# Editing a minibinder against an actinomycete ammonia monooxygenase

Target, ammonia monooxygenase from Actinomycetes (possibly a single domain): MTHLLCRACGARLTGELRPVTDADRAAAPPVRPEEPAPSVPVGTFAVDPEPFGAPYVPGPGGHRVPGGPAGCVVLHPAESLAVRRHHDGYRLAGCCARDGMQGPNLLCDACGAEVGTLRDDCWVAESGVWLDPQAVATSPTLP

Starting binder: MIKVNVSRFEDGSILIRVKGPNTEESERIMDELAEKIAKKIKEIDPDVEVLVAKRLPGQKEVIYEVKN

Folding the sequences together gives this model.
């Protein structure tokens, strides 16, 4: 089992989590129309190898791609976390909720360090929380 | 229904969010709206960086820079 700590102050941010499996994803309940599916089920995590979020940098085919941290730990958008929302309203922008495009929007509840991004807007490909590997540590350390 | 949102990054650059149904007609309208809004913004401030995030259900968002 794994939990996540704030690197700045050592506070525990999550309960115990296990790595998501393909069976977990296949068993996920259906979502309502126009609602994004969660990236992983509650109580599980994944590591996203791709860069997440701002800044958006030039990429293949003349498009911009996320230039933020790679290796984010991804959690269910409703996962119980010791965090609070960012004070800067721009970080919370989106269509019907937060789309996570304008930088980290979650702070460590204990010390206020930026730890990640809630992405739960209605038109995103998948909903979730992306925790920045430079802002959080896994315990025990992942292989 | 097509939705448009315009907001600012902390560095002053502009993000145009355009979201709509995954149909050929809707995507054409979304592209036209984003282009017209970006053009008007650049007429007011030619030096501002403008990005467009185009979103269709079931697809990853496409993000591009609007150039003069």
């Amino acid at each position: 089992m794994t939990h996540l700590l704030c690197r700045a102050c050592g506070a525990r941010l999550t309960g115990e989590l296990r790595p998501v499996t393909d069976a977990d994803r296949a068993a996920a309940p259906p979502v309502r129309p126009e609602e994004p599916a969660p990236s992983v089920p509650v109580g599980t995590f994944a590591v996203d190898p791709e860069p997440f979020g701002a800044p958006y940098v030039p990429g293949p085919g003349g498009h911009r791609v996320p230039g933020g941290p790679a290796g984010c730990v991804v959690l269910h958008p409703a996962e119980s976390l010791a965090v609070r929302r960012h004070h800067d309203g721009y970080r919370l922008a989106g269509c019907c909720a937060r789309d996570g495009m304008q930088g980290p929007n979650l702070l460590c509840d204990a010390c206020g360090a930026e730890v990640g991004t809630l992405r739960d807007d209605c038109w995103v490909a998948e909903s979730g929380v992306w925790l920045d590997p430079q802002a959080v540590a896994t315990s025990p350390t992942l292989p | 229904m097509i939705k448009v949102n315009v907001s600012r990054f902390e560095d002053g650059s502009i993000l145009i969010r355009v979201k709509g149904p995954n149909t050929e007609e809707s995507e054409r309208i979304m592209d036209e709206l984003a282009e017209k809004i970006a053009k008007k913004i650049k007429e007011i401030d030619p030096d501002v960086e403008v990005l467009v995030a185009k979103r269709l259900p079931g697809q990853k968002e496409v993000i591009y820079e609007v150039k003069n």

The structures and outcomes described here were all computed, and none was measured.

## Around target Arg119, Tyr56 and Arg64

The first design carried Glu61→Gln, in a binder loop where the glutamate formed a salt bridge with target Arg119. In its presence, predicted binding appeared essentially unaffected, and the starting design remained the running best. Gln61 lost the bridge and only grazed target Met101, suggesting that this charge pair was dispensable here.

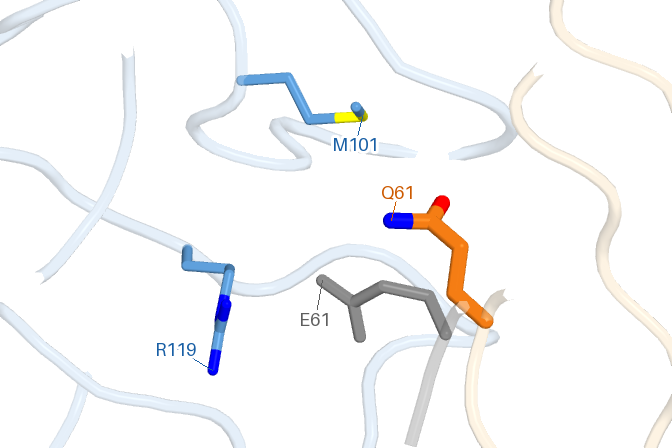
Glu61→Gln near target Met101 and Arg119, with the old side chain in gray, the new one in orange and target residues in blue. The close-ups each come from a single predicted structure, whose polar contacts are dashed; the text goes by what most predictions agree on, which may be fewer bonds.

Phe9→Ile replaced a ring on the binder's first strand that lay against target Tyr56 and Gln102. The computed verdict was detrimental, and the edit was dropped. No reliable pose emerged; a shorter side chain, branched near the backbone, may have reached this surface poorly.

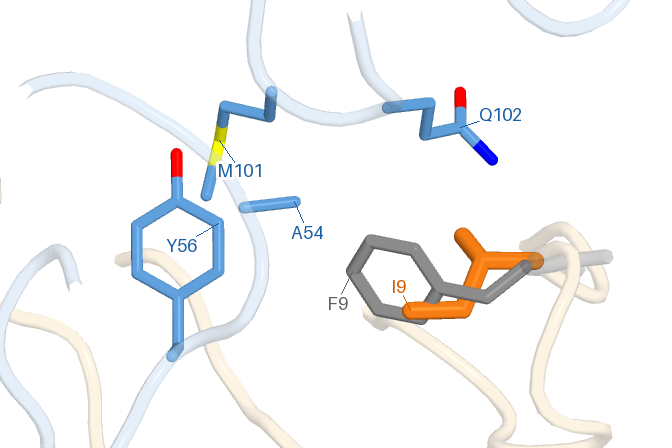
Phe9→Ile laid onto the earlier design's pose, with target Tyr56, Met101 and Gln102.

Leu51→His altered a third-strand residue that rested on target Arg64. Looking at this edit, the predicted binding verdict was unfavorable, so leucine stayed. The model could not place the binder with confidence. A polar ring was perhaps a poor partner for the hydrocarbon stretch of the arginine.

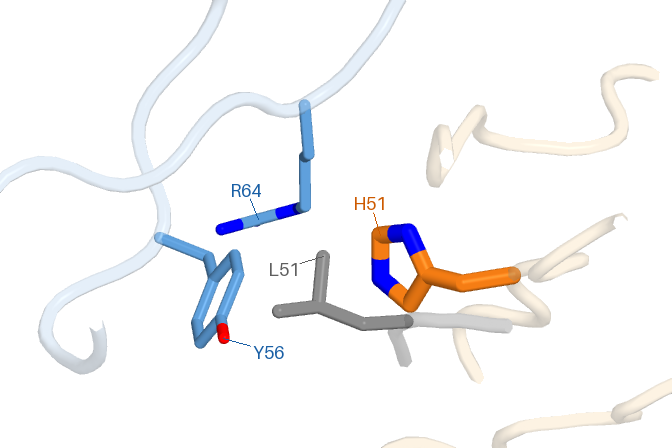
Leu51→His beside target Tyr56 and Arg64.

Ile63→Asn fell on the binder's fourth strand, where isoleucine packed against target Tyr56, Arg64 and Met101 and made a backbone-to-backbone hydrogen bond with Arg64. With this edit, the complex was expected to form far less readily, and it was discarded. The pose was uncertain. Asparagine keeps the same backbone groups, so the likelier cause was a polar amide replacing hydrophobic packing.

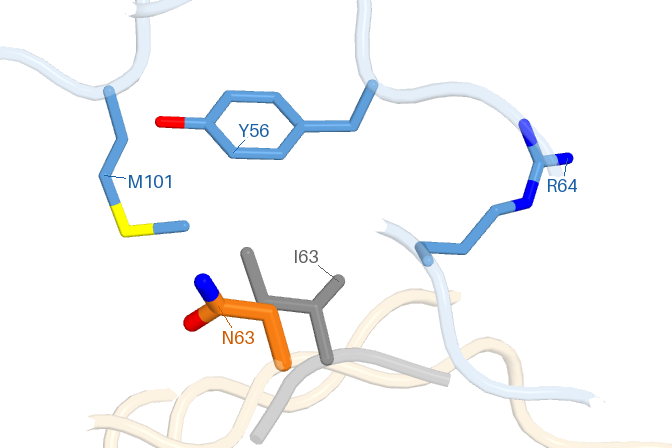
Ile63→Asn among target Tyr56, Arg64 and Met101.

Leu51→Phe again replaced the leucine lying on target Arg64. The binder's modelled hold became much looser, and the running best stood. No dependable pose was found. Since both a polar and a nonpolar ring had fared badly, the site probably favored leucine's shape as well as its hydrophobicity.

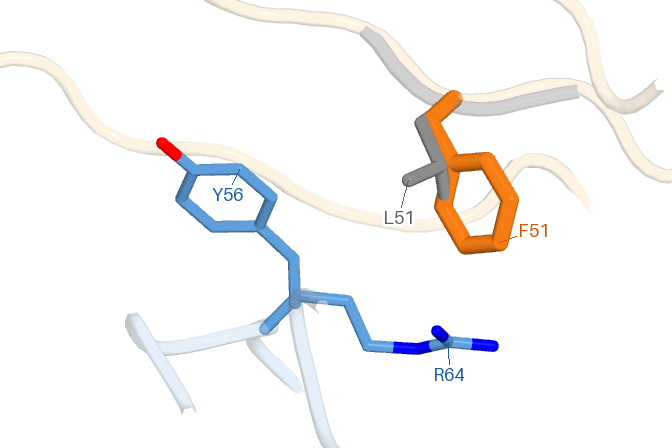
Leu51→Phe superimposed on the earlier design's pose, with target Tyr56 and Arg64.

Glu61→Arg reversed the binder charge that paired with target Arg119. In terms of predicted binding, it made the binder far inferior to the running best and was rejected. The binder's placement was unresolved. Given that neutral glutamine had been tolerated, repulsion from Arg119 seemed a better explanation than loss of the bridge.

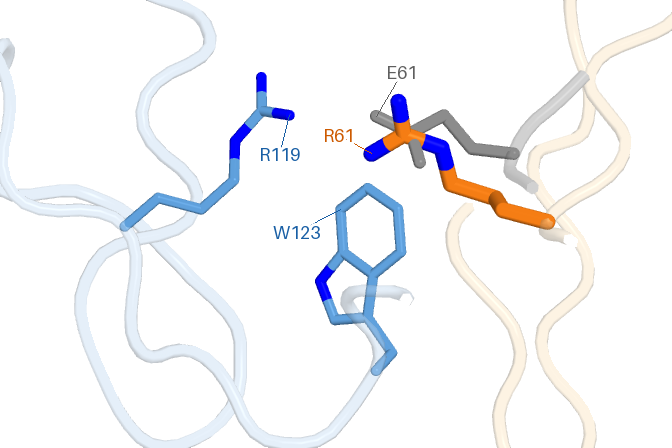
Glu61→Arg near target Arg119 and Trp123.

## Around target Trp123 and Gln102

Gly20→Asp added a side chain to the binder's second strand, where glycine just brushed target Trp123. With the aspartate present, predicted binding appeared diminished, and the edit was not kept. There was no trustworthy pose to inspect, though a charged group with a low preference for strands may have suited this position poorly.

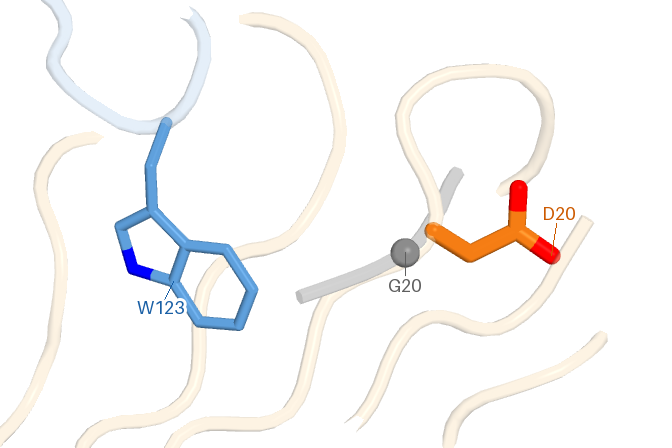
Gly20→Asp next to target Trp123.

Phe9→Met/Glu10→Arg changed neighboring binder residues. Phe9 packed against target Tyr56 and Gln102, while Glu10, in a loop, paired with target Arg91 but sat near the like-charged Asp88. The computed verdict was beneficial, and this became the running best. Met9 kept the Gln102 contact, and Arg10 touched that residue only lightly. Relief of repulsion from Asp88 may have helped, and flexible methionine may have fitted where isoleucine had not, but neither edit was tested alone.

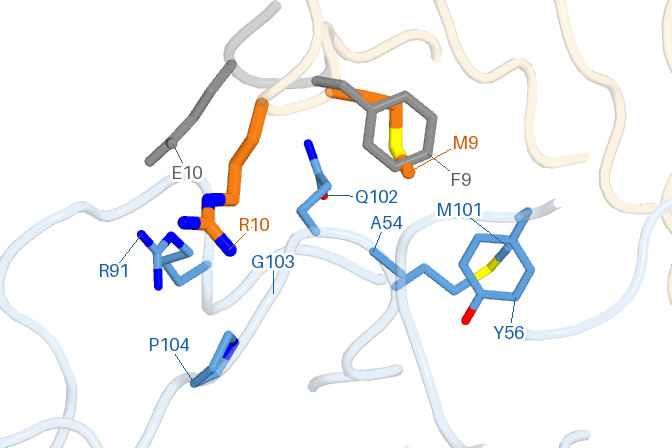
Phe9→Met/Glu10→Arg with target Tyr56, Arg91, Met101 and Gln102.

Arg55→Lys kept the positive charge of a third-strand residue that, in the new running best, lay against target Val124. The predicted verdict on binding was unfavorable, so arginine was retained. Lys55 made only glancing contact with target Trp123. Charge alone was apparently insufficient, and arginine's reach and broad, flat tip probably mattered.

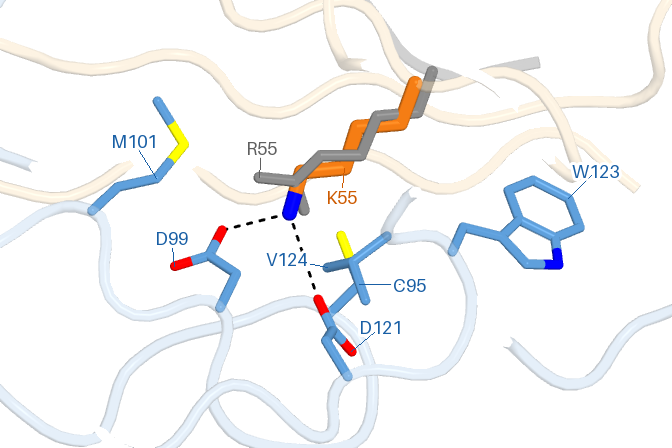
Arg55→Lys near target Asp99, Asp121, Trp123 and Val124.

Gly20→Val replaced a binder glycine that by now had no persistent contact with the target. The complex was expected to form more readily, and the edit joined the running best. Val20 made no stable contact either, but binder Lys19 now packed against target Glu34 and hydrogen-bonded to its backbone, while binder Arg55 bonded to the backbone of target Pro33. Valine favors strands, unlike glycine or aspartate, so it may have helped indirectly by steadying the sheet.

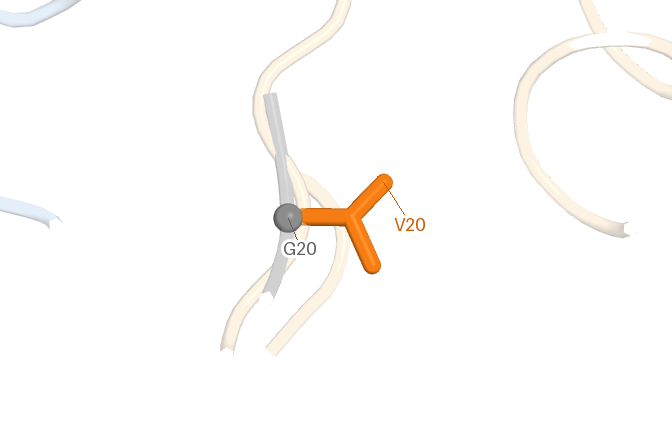
Gly20→Val, with the old binder laid onto the new pose and no target residue close enough to draw.

## The binder's helix and the target's Asp99 and Pro33 loops

Lys36→Glu reversed a charge on the binder's helix, at a position without lasting target contact. The modelled hold was neither tighter nor looser to any real degree, and the running best was unchanged. Glu36 also stayed clear of the target, which plausibly explained the indifference.

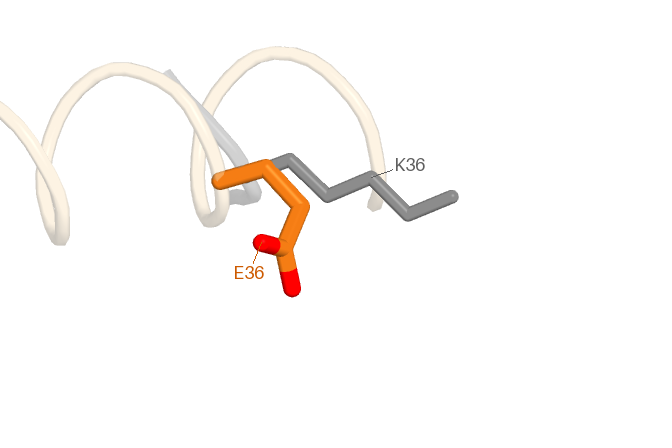
Lys36→Glu, with no target residue near enough to be shown.

Arg17→Glu altered a second-strand residue that packed against target Gly94 and Trp123 and formed a salt bridge with Asp99. For predicted binding, it left the binder far inferior to the running best and was dropped. Glu17 still touched target Asp99 and hydrogen-bonded to Trp123, but its negative charge sat close to both Asp99 and Asp121. Binder Lys19 lost its packing on target Glu34 and its bond to the Cys122 backbone, and binder Arg55 lost its bond to target Pro33. Trading attraction for repulsion probably unsettled the wider interface.

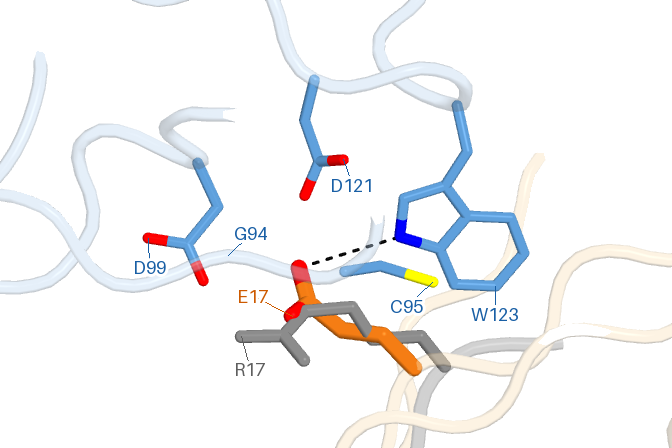
Arg17→Glu among target Gly94, Asp99, Asp121 and Trp123.

Arg17→Met put a long, neutral side chain in place of the same arginine, the partner of target Gly94, Trp123 and Asp99. In its presence, predicted binding appeared greatly diminished, and Arg17 stayed. No convincing pose was obtained. Methionine brought no repulsion, so this acidic patch seemed to need a positive partner.

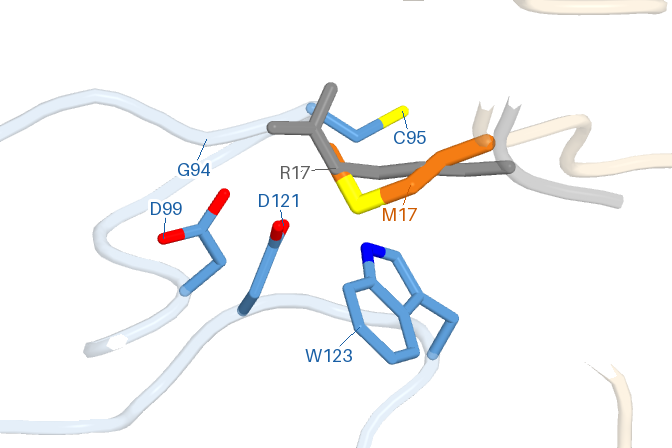
Arg17→Met facing target Gly94, Asp99, Asp121 and Trp123.

Pro57→Tyr changed a binder loop residue that rested on target Pro33 and Glu34. The computed verdict was strongly beneficial, and the design became the running best. Tyr57 packed against the same residues, while binder Lys3 gained contact with target Cys122 and binder Arg55 gained a hydrogen bond to the backbone of target Glu35. Aromatic rings stack well on proline, and removing the binder's own proline may also have let its loop settle closer.

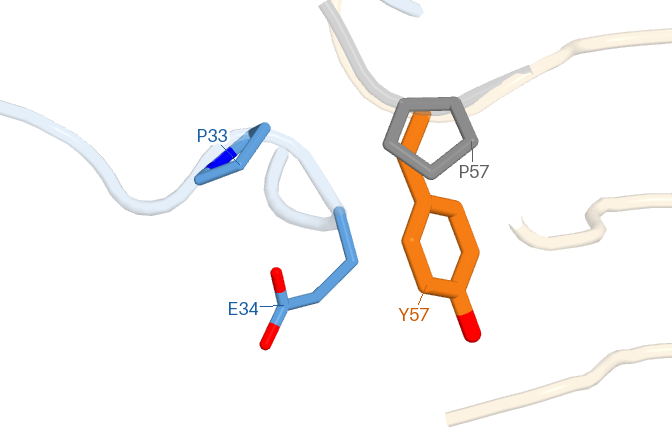
Pro57→Tyr against target Pro33 and Glu34.

## The binder's loops and adjoining strands

Arg10→Phe/Glu65→Tyr replaced charged binder residues with aromatic ones. In the running best, Arg10 formed a salt bridge with target Asp88, packed against Tyr90 and made a backbone hydrogen bond to Gln102; Glu65, on the fourth strand, paired with target Arg64. The predicted binding verdict was highly unfavorable, and neither edit was kept. Phe10 preserved the Tyr90 and Gln102 contacts, but Tyr65 scarcely reached Arg64, and binder Leu51 lost its packing there. Losing both salt bridges was the likely cost, though their shares could not be separated.

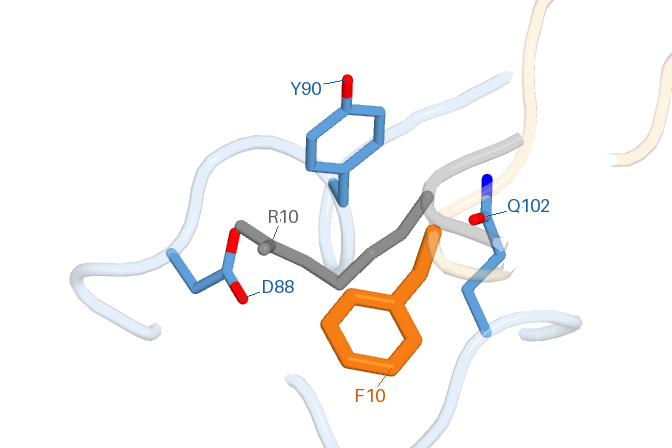
Arg10→Phe with target Asp88, Tyr90 and Gln102.

Met1→Trp/Arg55→Asn changed the binder's first residue, which grazed target Glu34, and the arginine that bonded to the backbones of target Pro33, Glu35 and Val124 while packing against Trp123 and Ala125. The complex was expected to form much less readily, and the pair was discarded. Trp1 lay on target Pro33, and Asn55 bonded only to the Trp123 backbone. Binder Tyr57 lost contact with target Glu34, and binder Gly58 lost its backbone bond with Pro33. Asparagine was probably too short to span both target segments, in keeping with the lysine result, but the tryptophan may have contributed.

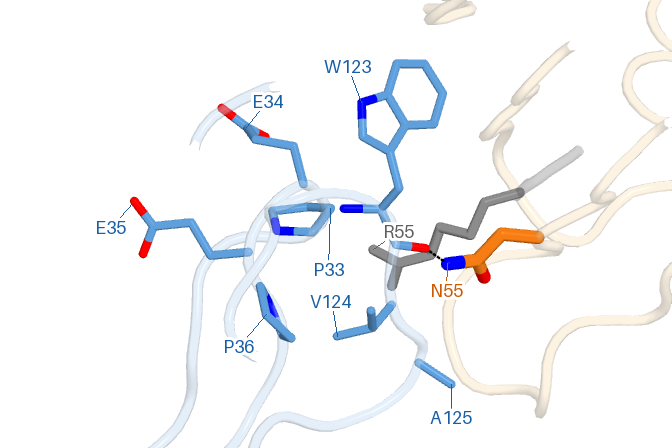
Arg55→Asn with target Pro33, Glu35, Trp123, Val124 and Ala125.

Tyr57→Gln/Glu61→Leu altered the binder loop in which Tyr57 lay on target Pro33 and Glu34, and Glu61 paired with Arg119, packed against Trp123 and bonded to the Ala125 backbone. The modelled hold became far looser, so the running best stood. Gln57 had no consistent contact, Leu61 kept only Trp123, and binder Lys19 lost its bonds to target Glu34 and Cys122. Losing the ring was a plausible cause, but Glu61 had more partners than when glutamine replaced it and could also have mattered.

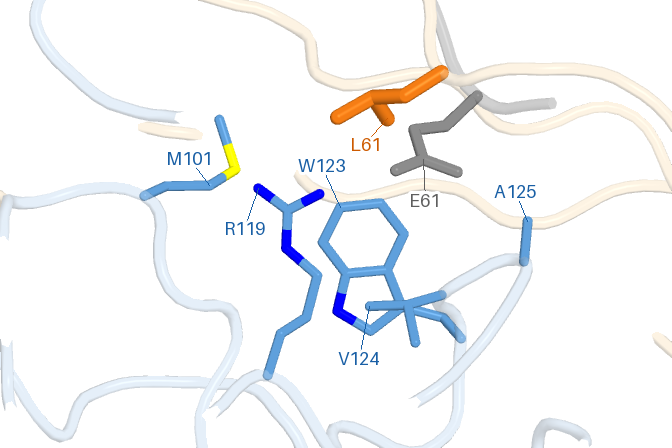
Glu61→Leu near target Arg119, Trp123 and Ala125.

Arg10→Pro/Arg17→Gln removed the binder arginines that paired with target Asp88 and Asp99, respectively. In terms of predicted binding, the design was far inferior to the running best and was rejected. It yielded no credible pose. The outcome matched the other replacements of Arg17, although proline could also have distorted the loop facing target Tyr90 and Gln102.

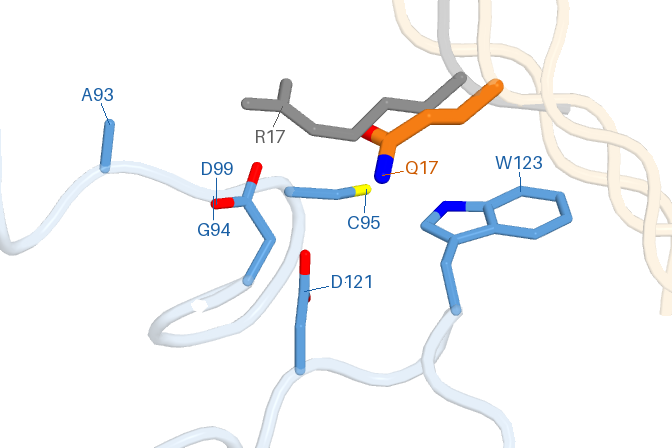
Arg17→Gln with target Gly94, Asp99, Asp121 and Trp123.

## What the target wants from a binder

The best design overall carried Phe9→Met/Glu10→Arg/Gly20→Val/Pro57→Tyr. It was predicted to bind far better than the starting design, with a confidently modelled interface.

Final binder: MIKVNVSRMRDGSILIRVKVPNTEESERIMDELAEKIAKKIKEIDPDVEVLVAKRLYGQKEVIYEVKN

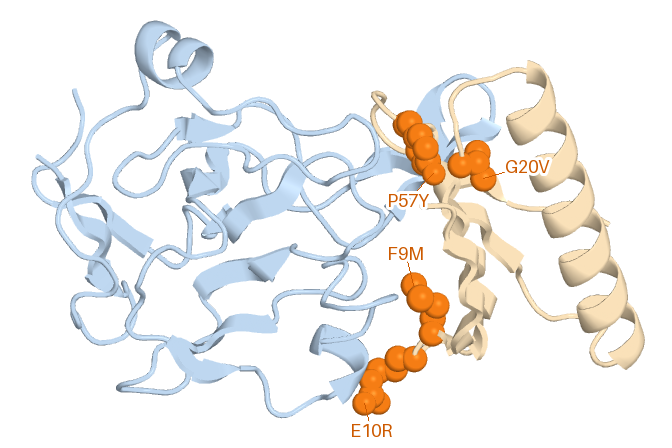
The whole final complex, with the target in pale blue, the binder in pale orange and side chains that differ from the start as orange spheres.

The predictions favored arginine at binder position 17, facing target Asp99 and Trp123, and at 55, linking the backbone around target Pro33 and Val124. They favored tyrosine at 57 against target Pro33 and Glu34, and strand-forming valine at 20, next to binder Lys19 and its bonds to the target backbone. Around target Arg64, they favored aliphatic side chains: leucine at binder position 51 and isoleucine at 63, which also reached target Tyr56 and Met101. Binder Met9 with Arg10, and Glu65 opposite target Arg64, had support only from paired edits.

The predictions argued against acidic or neutral residues at binder position 17, shorter side chains at 55, rings at 51, a polar residue at 63, isoleucine at 9, aspartate at 20 and a positive charge at 61, near target Arg119.